# Supplementary Note: Stepwise Mutation of a Nanobody Against a Rhodococcus PH Domain-Containing Protein

## Target, site and starting design

The target is a PH domain-containing protein from Rhodococcus wratislaviensis; the sequence shown may be one domain of it. The binder is a nanobody of 112 residues. Structures and binding effects in this document are all computational inferences, not observations.

Target sequence: MLTCNSSDDHKDWVDLVLNTTGIREIYGAQRPSLSGADLHEIRLDRHATSALIRCDLADYPANPPRKYSQRGCNTVQIVLALSEISSLSITGWASTMSVDLAIEPGPDGFTLTCRAVPQLDITARWITLTKISAHRNALRGTG

Starting binder sequence: EVQLVESGGGLVQAGGSLRLSCVASGIDLSKVIMAWYRQPPGNERDWVATIYYGLTGYADSVKGRFTVSRDNAKNTLYLQMNSLEPEDTATYYCWDNVNQIWGQGTLVTVSS

Predicted starting complex, target first:
């Protein structure tokens, strides 16, 4: 269940995730959304009870870094690392997965959810942004 | 306006203890992810500890020796540092993850 109605209007995912200075610099005053994300990979690692979530963001920065512009990029990709997972549920899978991801805080950590295909419910102690990259997606006709 | 002011740094002998404080104004620090970082001389800032409500996390190099805590009534973040070693010498910074604000830092020097 996504709860966007906390007492102070917004808790954007960038406020709940660690290591977000880079994504904030790329997007400036624009707050990138996890809605409409293109989910590419979920990678599970039993040794650290961790998962990596790799997805393309729906929104592209208005003032992208020069290196992205020089390469003709139109898409930003991120990797979120979920560490010390205490609960994990994944149901459904497809070759194309456009998802609305949400992150909510709780007493035991942070829960990443998705209500579509796949349905996701993963609770981790911390969620960290470990990678930001860009590429060109030919199916995005803008750019 | 968010401001973070660290204090409590100083010179301490190896094996000693020190408690750092970070007083926040302009936010309720109990509602945001807060962290301690340190910058050894000539090096980049390294993560030390993070706290959010009752959740804490520590770098491997300080686990078991350092404890992060809050006093919500004083809007103050603490770092209790025990069993200090010369490698802990650094400027220690308080970090507000939500507002992306650093404090000015407090210098800790551990002598042998």
């Amino acid at each position: 269940m996504l709860t966007c109605n906390s007492s102070d209007d917004h808790k954007d995912w960038v406020d709940l995730v660690l290591n977000t200075t880079g994504i904030r610099e790329i997007y400036g005053a624009q707050r990138p959304s996890l809605s409409g994300a293109d989910l590419h990979e979920i990678r599970l690692d039993r040794h650290a009870t961790s998962a990596l979530i790799r997805c393309d963001l729906a929104d592209y920065p208005a003032n992208p870094p020069r290196k992205y512009s020089q390469r003709g990029c139109n898409t930003v990709q991120i990797v979120l690392a979920l560490s010390e997972i205490s609960s994990l549920s994944i149901t459904g899978w497809a070759s194309t997965m456009s998802v609305d991801l949400a992150i909510e805080p709780g007493p035991d950590g942070f829960t990443l959810t998705c209500r579509a295909v796949p349905q996701l419910d993963i609770t981790a102690r911390w969620i960290t942004l470990t990678k930001i990259s860009a590429h060109r997606n030919a199916l995005r006709g803008t750019g | 306006e968010v401001q973070l002011v660290e204090s409590g740094g100083g010179l301490v002998q190896a094996g000693g203890s020190l408690r750092l404080s970070c007083v926040a104004s302009g936010i309720d620090l109990s509602k945001v992810i807060m962290a301690w970082y340190r910058q050894p001389p000539g090096n980049e800032r390294d993560w030390v500890a993070t706290i959010y409500y009752g959740l804490t996390g520590y770098a491997d190099s300080v686990k078991g020796r350092f404890t992060v805590s809050r006093d919500n009534a004083k809007n103050t973040l603490y770092l209790q540092m025990n069993s200090l070693e010369p490698e802990d010498t650094a400027t220690y910074y308080c970090w507000d993850n939500v507002n992306q604000i650093w404090g000015q830092g407090t210098l800790v020097t551990v002598s042998s």

The modelled site on the target combines a helical stretch (D9, V14, D15, L16, T21, R24) and its neighboring loop (V17, L18, N19, T20) with strand residues P105, G106, F110, R125 and W126 and the loop P107 to G109. It therefore offers greasy and aromatic surface beside charged groups: acidic D9, D15 and D108, and basic R24 and R125.

In the starting design, binder I33 in CDR1 rests against target L16 and L18. In CDR2, T50 touches W126, Y52 covers P105, F110 and W126, L55 sits on D108, G109 and W126, and the backbone of T56 hydrogen-bonds to R125. In CDR3, the N97 side chain hydrogen-bonds to the backbone of V17, V98 lies against D15, and the backbones of both reach R24. Q100 hydrogen-bonds to T21 and packs against R24.

Each step below mutates the best design so far and is compared with it.

## Step 1: Y53R and G54S

Y53R with G54S likely favors complex formation, by a plain margin, and both mutations are carried forward. These neighbors sit in CDR2. In the starting design neither Y53 nor G54 holds a lasting contact with the target. In the new model, R53 forms a salt bridge with target D9 and packs against P105, while S54 only grazes P107. The likely reason is charge: a basic side chain now faces an acidic one. The serine's share cannot be separated.

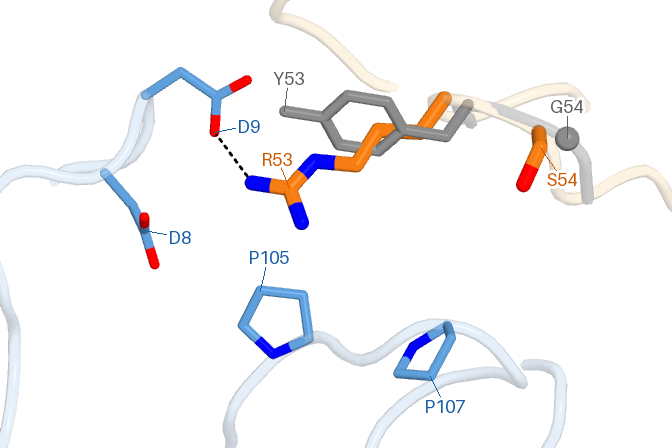
Close-up of Y53R and G54S near target residues D9, P105 and P107, with the old side chains in gray, the new ones in orange and the target's residues in blue. In every panel, a dashed line is a polar contact in that particular model; some don't hold up in repeat predictions, and the text doesn't count them.

## Step 2: I33L and V98A

On the matter of I33L with V98A, predicted binding suffers badly, and the best design so far stays as it was. I33 in CDR1 packs against target L16 and L18; V98 in CDR3 packs against D15 and hydrogen-bonds to R24 through its backbone. The variant's interface is not modelled with confidence, so no replacement contacts can be read. Alanine is smaller than valine and may fill the space beside D15 less well, but the pair does not show which mutation does the harm.

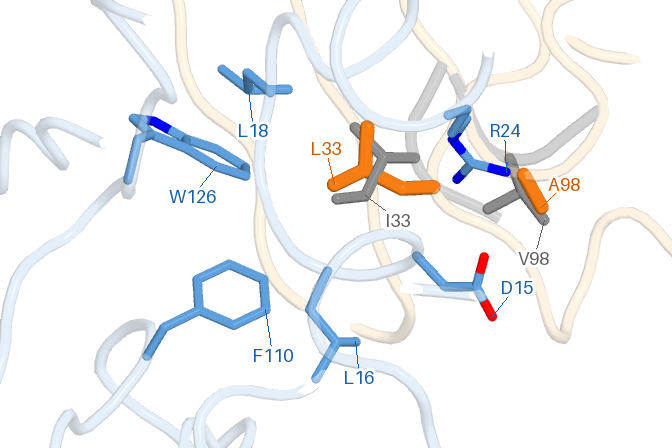
Close-up of I33L and V98A near target residues D15, L16, L18 and R24.

## Step 3: L55H and G57N

For L55H with G57N, predicted binding deteriorates severely relative to the best design so far, which is kept. Both positions are in CDR2. L55 lies on target D108, G109 and W126, and G57 makes only slight contact with W126. The model gives no trustworthy placement for H55 or N57. Histidine is more polar than leucine, which may suit the packing beside W126 poorly; asparagine at 57 could equally contribute.

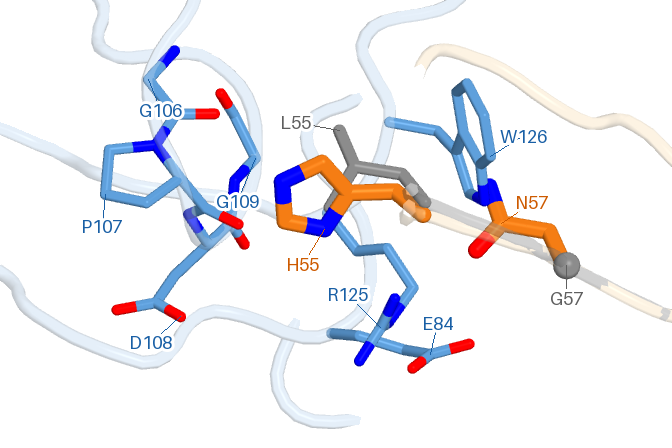
Close-up of L55H and G57N, laid onto the earlier design's pose, near target residues D108, G109 and W126.

## Step 4: K31T and Y52F

K31T with Y52F likely makes the binder neither tighter nor looser than the best design so far, and neither mutation is kept. K31 in CDR1 has a marginal contact with target D9, which T31 loses. In CDR2, Y52 hydrogen-bonds to D9 and packs against F110 and W126. F52 gives up that hydrogen bond but still packs against F110 and W126, and also meets P105. The aromatic ring, retained in both versions, probably matters more here than the hydroxyl.

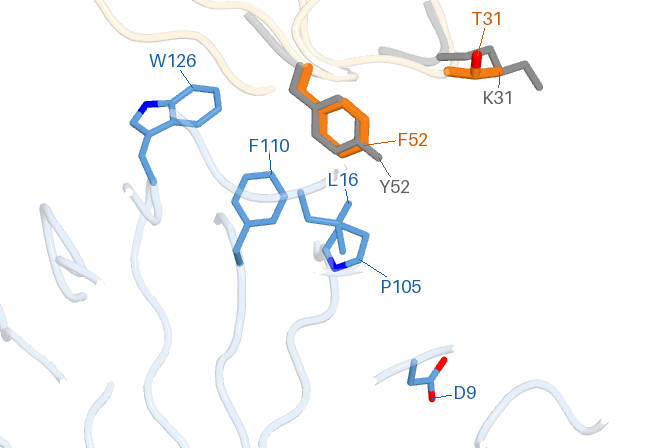
Close-up of Y52F and K31T near target residues D9, P105, F110 and W126.

## Step 5: I33L and L55V

The interaction made by the I33L and L55V variant is predicted to gain a great deal of strength over the best design so far, and both mutations are carried forward. L33 in CDR1 keeps its packing on target L16 but no longer reaches L18. In CDR2, V55 packs on G109 and R125, where L55 had covered D108, G109 and W126. Neighbors shift too: framework residue W47 now packs on L18 and W126, while Y52 gains L16 and loses W126. Both new side chains stay hydrophobic, and the gain may come from this wider rearrangement, though the contacts do not divide the credit.

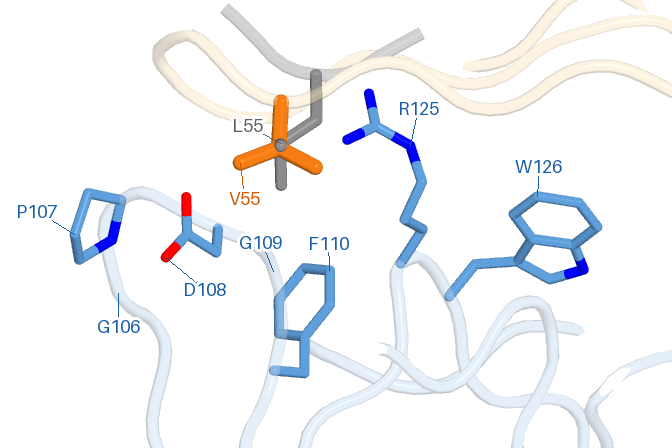
Close-up of L55V near target residues G109, F110, R125 and W126.

## Step 6: T50N and N97S

Computationally, the binder carrying T50N and N97S is expected to bind far less favorably than the best design so far, which remains in place. T50 in CDR2 has light contact with target L18 and W126. N97 in CDR3 does more: its side chain hydrogen-bonds to the backbone of D15 and V17, and its own backbone to R24. Neither new residue is placed with confidence. Serine is polar but shorter than asparagine and lacks its amide, so it may not sustain both side-chain links.

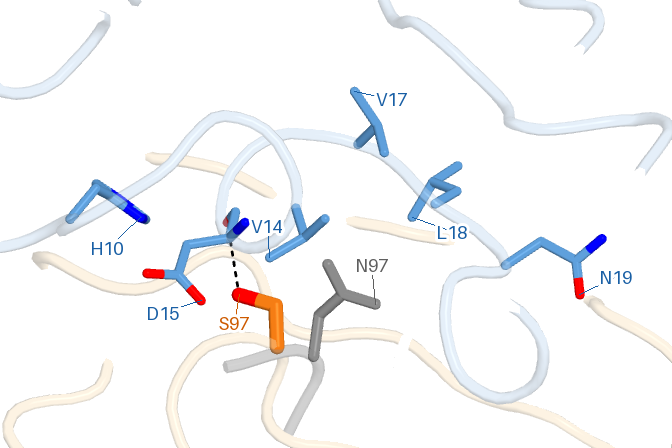
Close-up of N97S near target residues D15, V17 and L18.

## Step 7: R53Y and V55L

R53Y with V55L likely disfavors complex formation, and strongly; the best design so far is unchanged. Each mutation returns a CDR2 position to its starting residue. R53 has a salt bridge with target D9 and packing on P105, whereas Y53 shows no lasting contact. V55 packs on G109 and R125; L55 packs on G109 and F110 instead. Losing the charge pairing with D9 is a likely part of the cost, but the change at 55 may add to it.

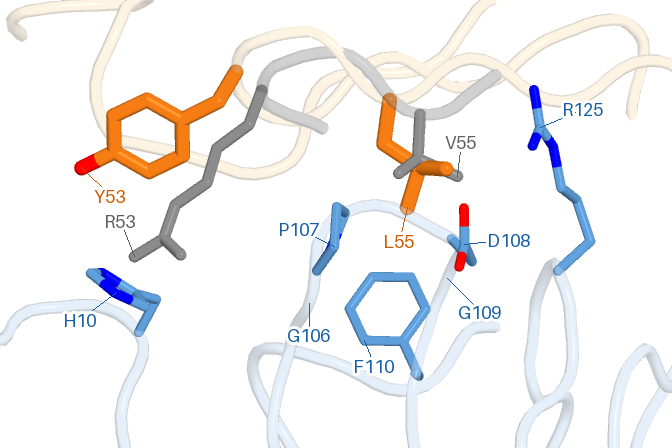
Close-up of V55L and R53Y near target residues G109, F110 and R125.

## Step 8: L33Q and Q100K

On the matter of L33Q with Q100K, predicted binding suffers heavily, and neither is adopted. L33 in CDR1 packs on target L16. Q100 in CDR3 hydrogen-bonds to T21 and packs on R24. The modelled variant offers no reliable contacts at either position. A polar glutamine is probably a poor partner for L16, although the lysine, brought close to the basic R24, is not cleared of blame.

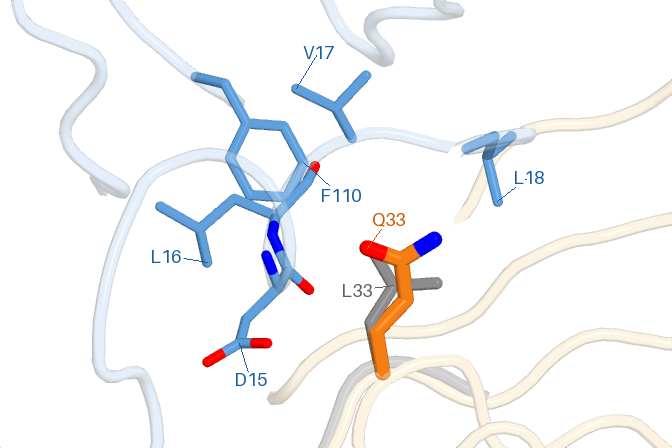
Close-up of L33Q, laid onto the earlier design's pose, near target residues L16, L18 and F110.

## Step 9: Y52A and T56E

For Y52A with T56E, predicted binding deteriorates greatly relative to the best design so far, which stands. Both residues are in CDR2. Y52 packs on target L16, P105 and F110, and T56 hydrogen-bonds to R125 through its backbone. How the variant would sit is left uncertain by the model. Alanine removes the whole aromatic ring, a plausible loss against this surface. The contacts do not explain what glutamate does at 56.

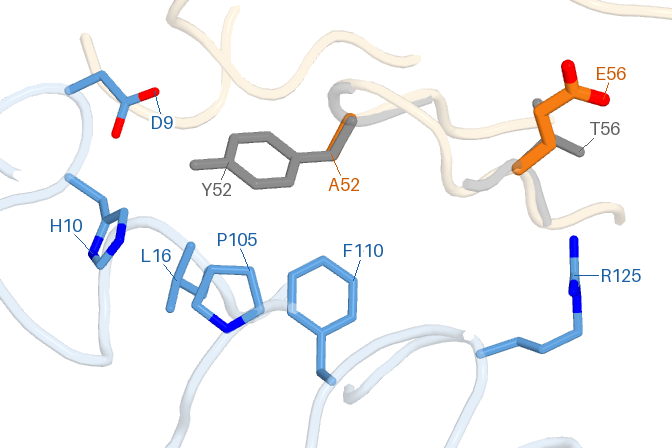
Close-up of Y52A and T56E, laid onto the earlier design's pose, near target residues L16, P105, F110 and R125.

## Step 10: N97Q and Q100Y

N97Q with Q100Y likely makes the binder much looser than the best design so far, so neither is kept. Both sit in CDR3, where N97 links to the backbone of target D15 and V17 and to R24, and Q100 links to T21 and packs on R24. No dependable pose emerges for the new pair. Glutamine keeps the amide of asparagine but is longer, which may be enough to upset a close fit; the effect of tyrosine at 100 is not isolated.

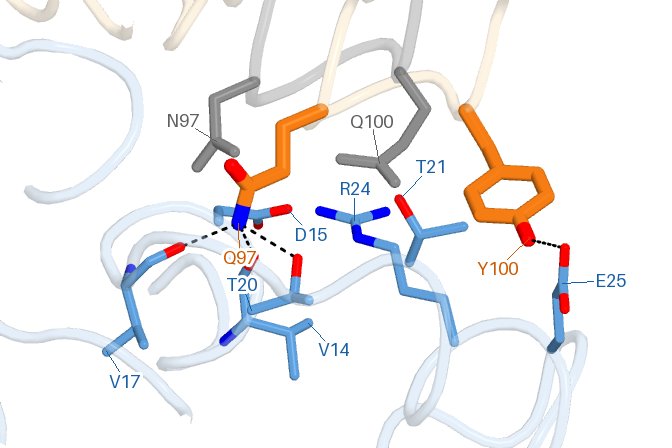
Close-up of N97Q and Q100Y near target residues D15, V17, T21 and R24.

## Step 11: L33T and T50D

The interaction made by the L33T and T50D variant is predicted to lose much of its strength against the best design so far, which is retained. L33 in CDR1 packs on target L16, and T50 in CDR2 lightly touches L18 and W126. Contacts for T33 and D50 cannot be assigned with confidence. Aspartate would put a negative charge beside hydrophobic residues, a likely penalty, while threonine also gives up some of leucine's greasy bulk.

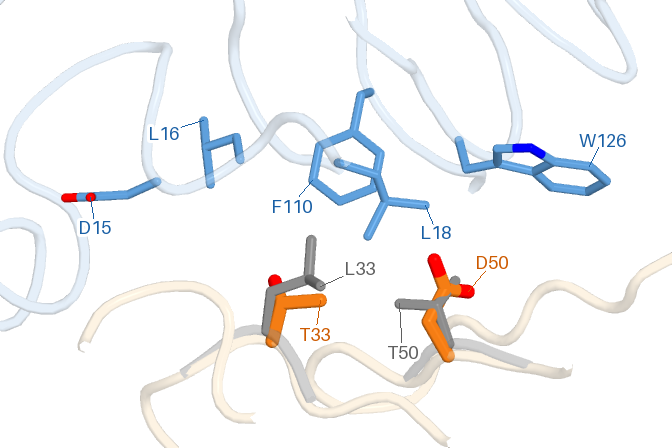
Close-up of L33T and T50D, laid onto the earlier design's pose, near target residues L16, L18 and W126.

## Step 12: Y52S and N97L

Computationally, the binder carrying Y52S and N97L is expected to bind far less favorably than the best design so far, and both mutations are dropped. Y52 in CDR2 packs on target L16, P105 and F110; N97 in CDR3 hydrogen-bonds to the backbone of D15 and V17, and through its own backbone to R24. The model does not settle on an interface for the variant. Leucine's side chain cannot hydrogen-bond, so the links to D15 and V17 are probably lost, but serine also removes an aromatic ring.

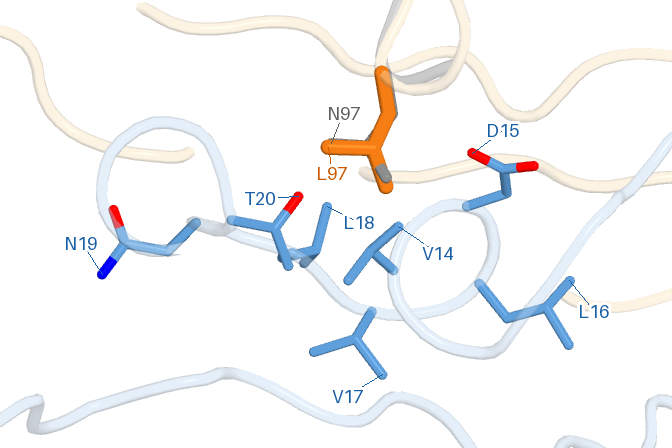
Close-up of N97L, laid onto the earlier design's pose, near target residues D15, V17 and L18.

## Step 13: Y52N and S54G

Y52N with S54G likely disfavors complex formation by a wide margin, leaving the best design so far as it was. Both are CDR2 positions. Y52 packs on target L16, P105 and F110, whereas S54 has only a faint contact with P107. Neither replacement is positioned reliably. Asparagine is polar and lacks the ring, so lost packing at 52 is the likelier cause, given how little S54 touches.

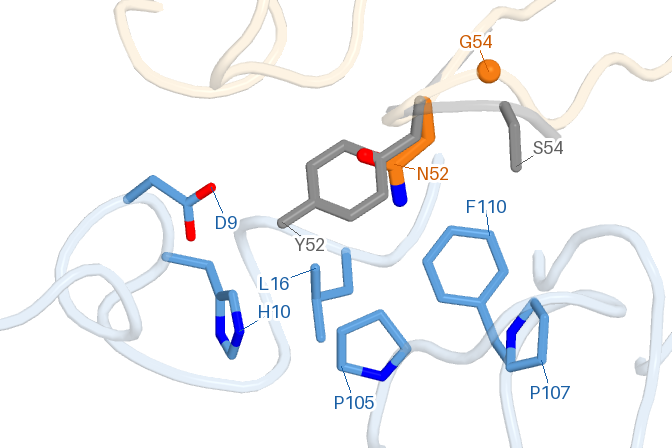
Close-up of Y52N and S54G, laid onto the earlier design's pose, near target residues L16, P105, P107 and F110.

## Step 14: Y58R and N97R

On the matter of Y58R with N97R, predicted binding suffers greatly, and the best design so far holds. Y58 in CDR2 makes slight contact with target W126, while N97 in CDR3 carries the hydrogen bonds to D15, V17 and R24. The new arginines have no well-defined pose. At 97, arginine is much larger than asparagine and charged, so it probably does not fit the same space; the part played by R58 is unknown.

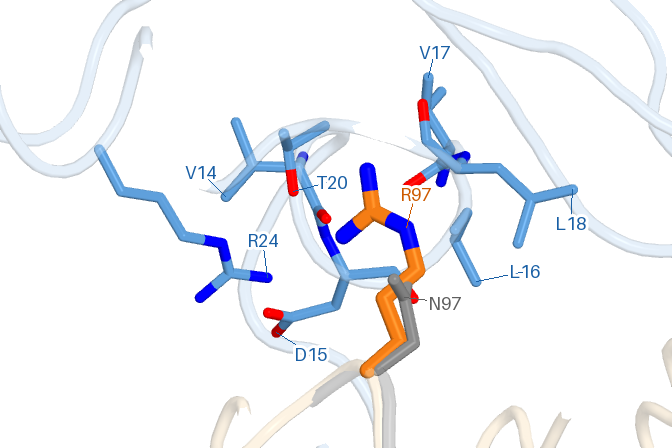
Close-up of N97R, laid onto the earlier design's pose, near target residues D15, V17 and R24.

## Step 15: Y58F and N97L

For Y58F with N97L, predicted binding deteriorates severely relative to the best design so far, and neither mutation is taken up. Y58F, in CDR2, removes only a hydroxyl from a residue that lightly touches target W126. N97L, in CDR3, takes away the side chain that hydrogen-bonds to the backbone of D15 and V17. Again the variant's contacts are unresolved. The loss of those hydrogen bonds is the likelier cause, since N97L also accompanies a large predicted loss in step 12 with a different partner.

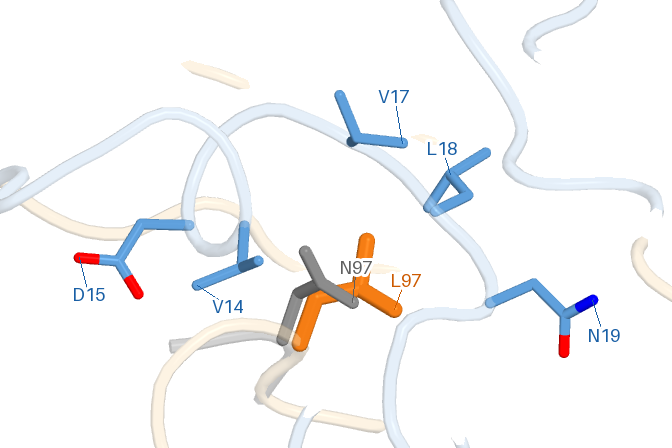
Close-up of N97L, laid onto the earlier design's pose, near target residues D15, V17 and L18.

## Overall best design

The overall best is the design from step 5, which carries I33L, Y53R, G54S and L55V. It is predicted to bind far better than the starting design, and its interface is modelled with confidence.

Final binder sequence: EVQLVESGGGLVQAGGSLRLSCVASGIDLSKVLMAWYRQPPGNERDWVATIYRSVTGYADSVKGRFTVSRDNAKNTLYLQMNSLEPEDTATYYCWDNVNQIWGQGTLVTVSS

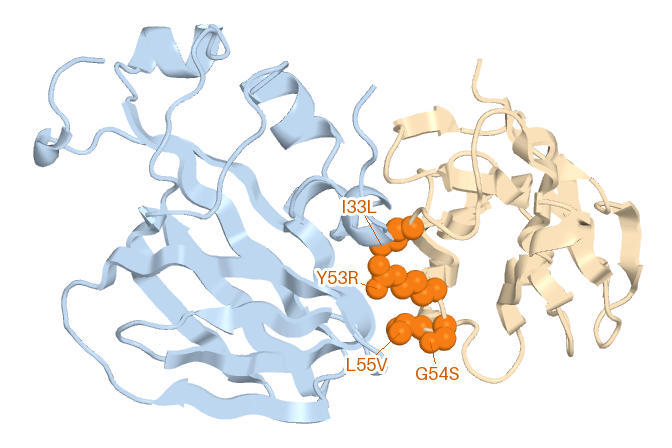
The whole final complex, with the target in pale blue, the binder in pale orange and the side chains that differ from the start as orange spheres.

## What this target wants from a binder

The predictions favor a hydrophobic side chain at binder position 33, facing target L16. Leucine is present in the best design, while glutamine and threonine each accompany large losses. Leucine alone guarantees nothing, since I33L also appears in the failing pair with V98A.

At 52 they favor an aromatic ring against L16, P105 and F110. Phenylalanine with K31T holds level, but alanine, serine and asparagine all fall in pairs that fare far worse. At 53, a basic arginine suits acidic D9. At 55, a modest hydrophobic residue such as valine looks best alongside L33; histidine and a return to leucine both coincide with large losses.

In CDR3, N97 appears the least replaceable. Serine, glutamine, leucine and arginine all accompany large losses, which suggests that both its size and its hydrogen-bonding amide matter. Q100, near T21 and R24, is best left alone, as lysine and tyrosine both sit in failing pairs. V98 also looks worth keeping, on thinner evidence.

What to avoid, then, is polarity at 33, loss of the ring at 52, and any tested substitution at 97. Because every step changes two residues, these remain predicted tendencies, not isolated effects. The modelled contacts of W47 with L18 and W126, and the salt bridge between binder K63 and target E84, also support the final interface, but no step mutates either residue.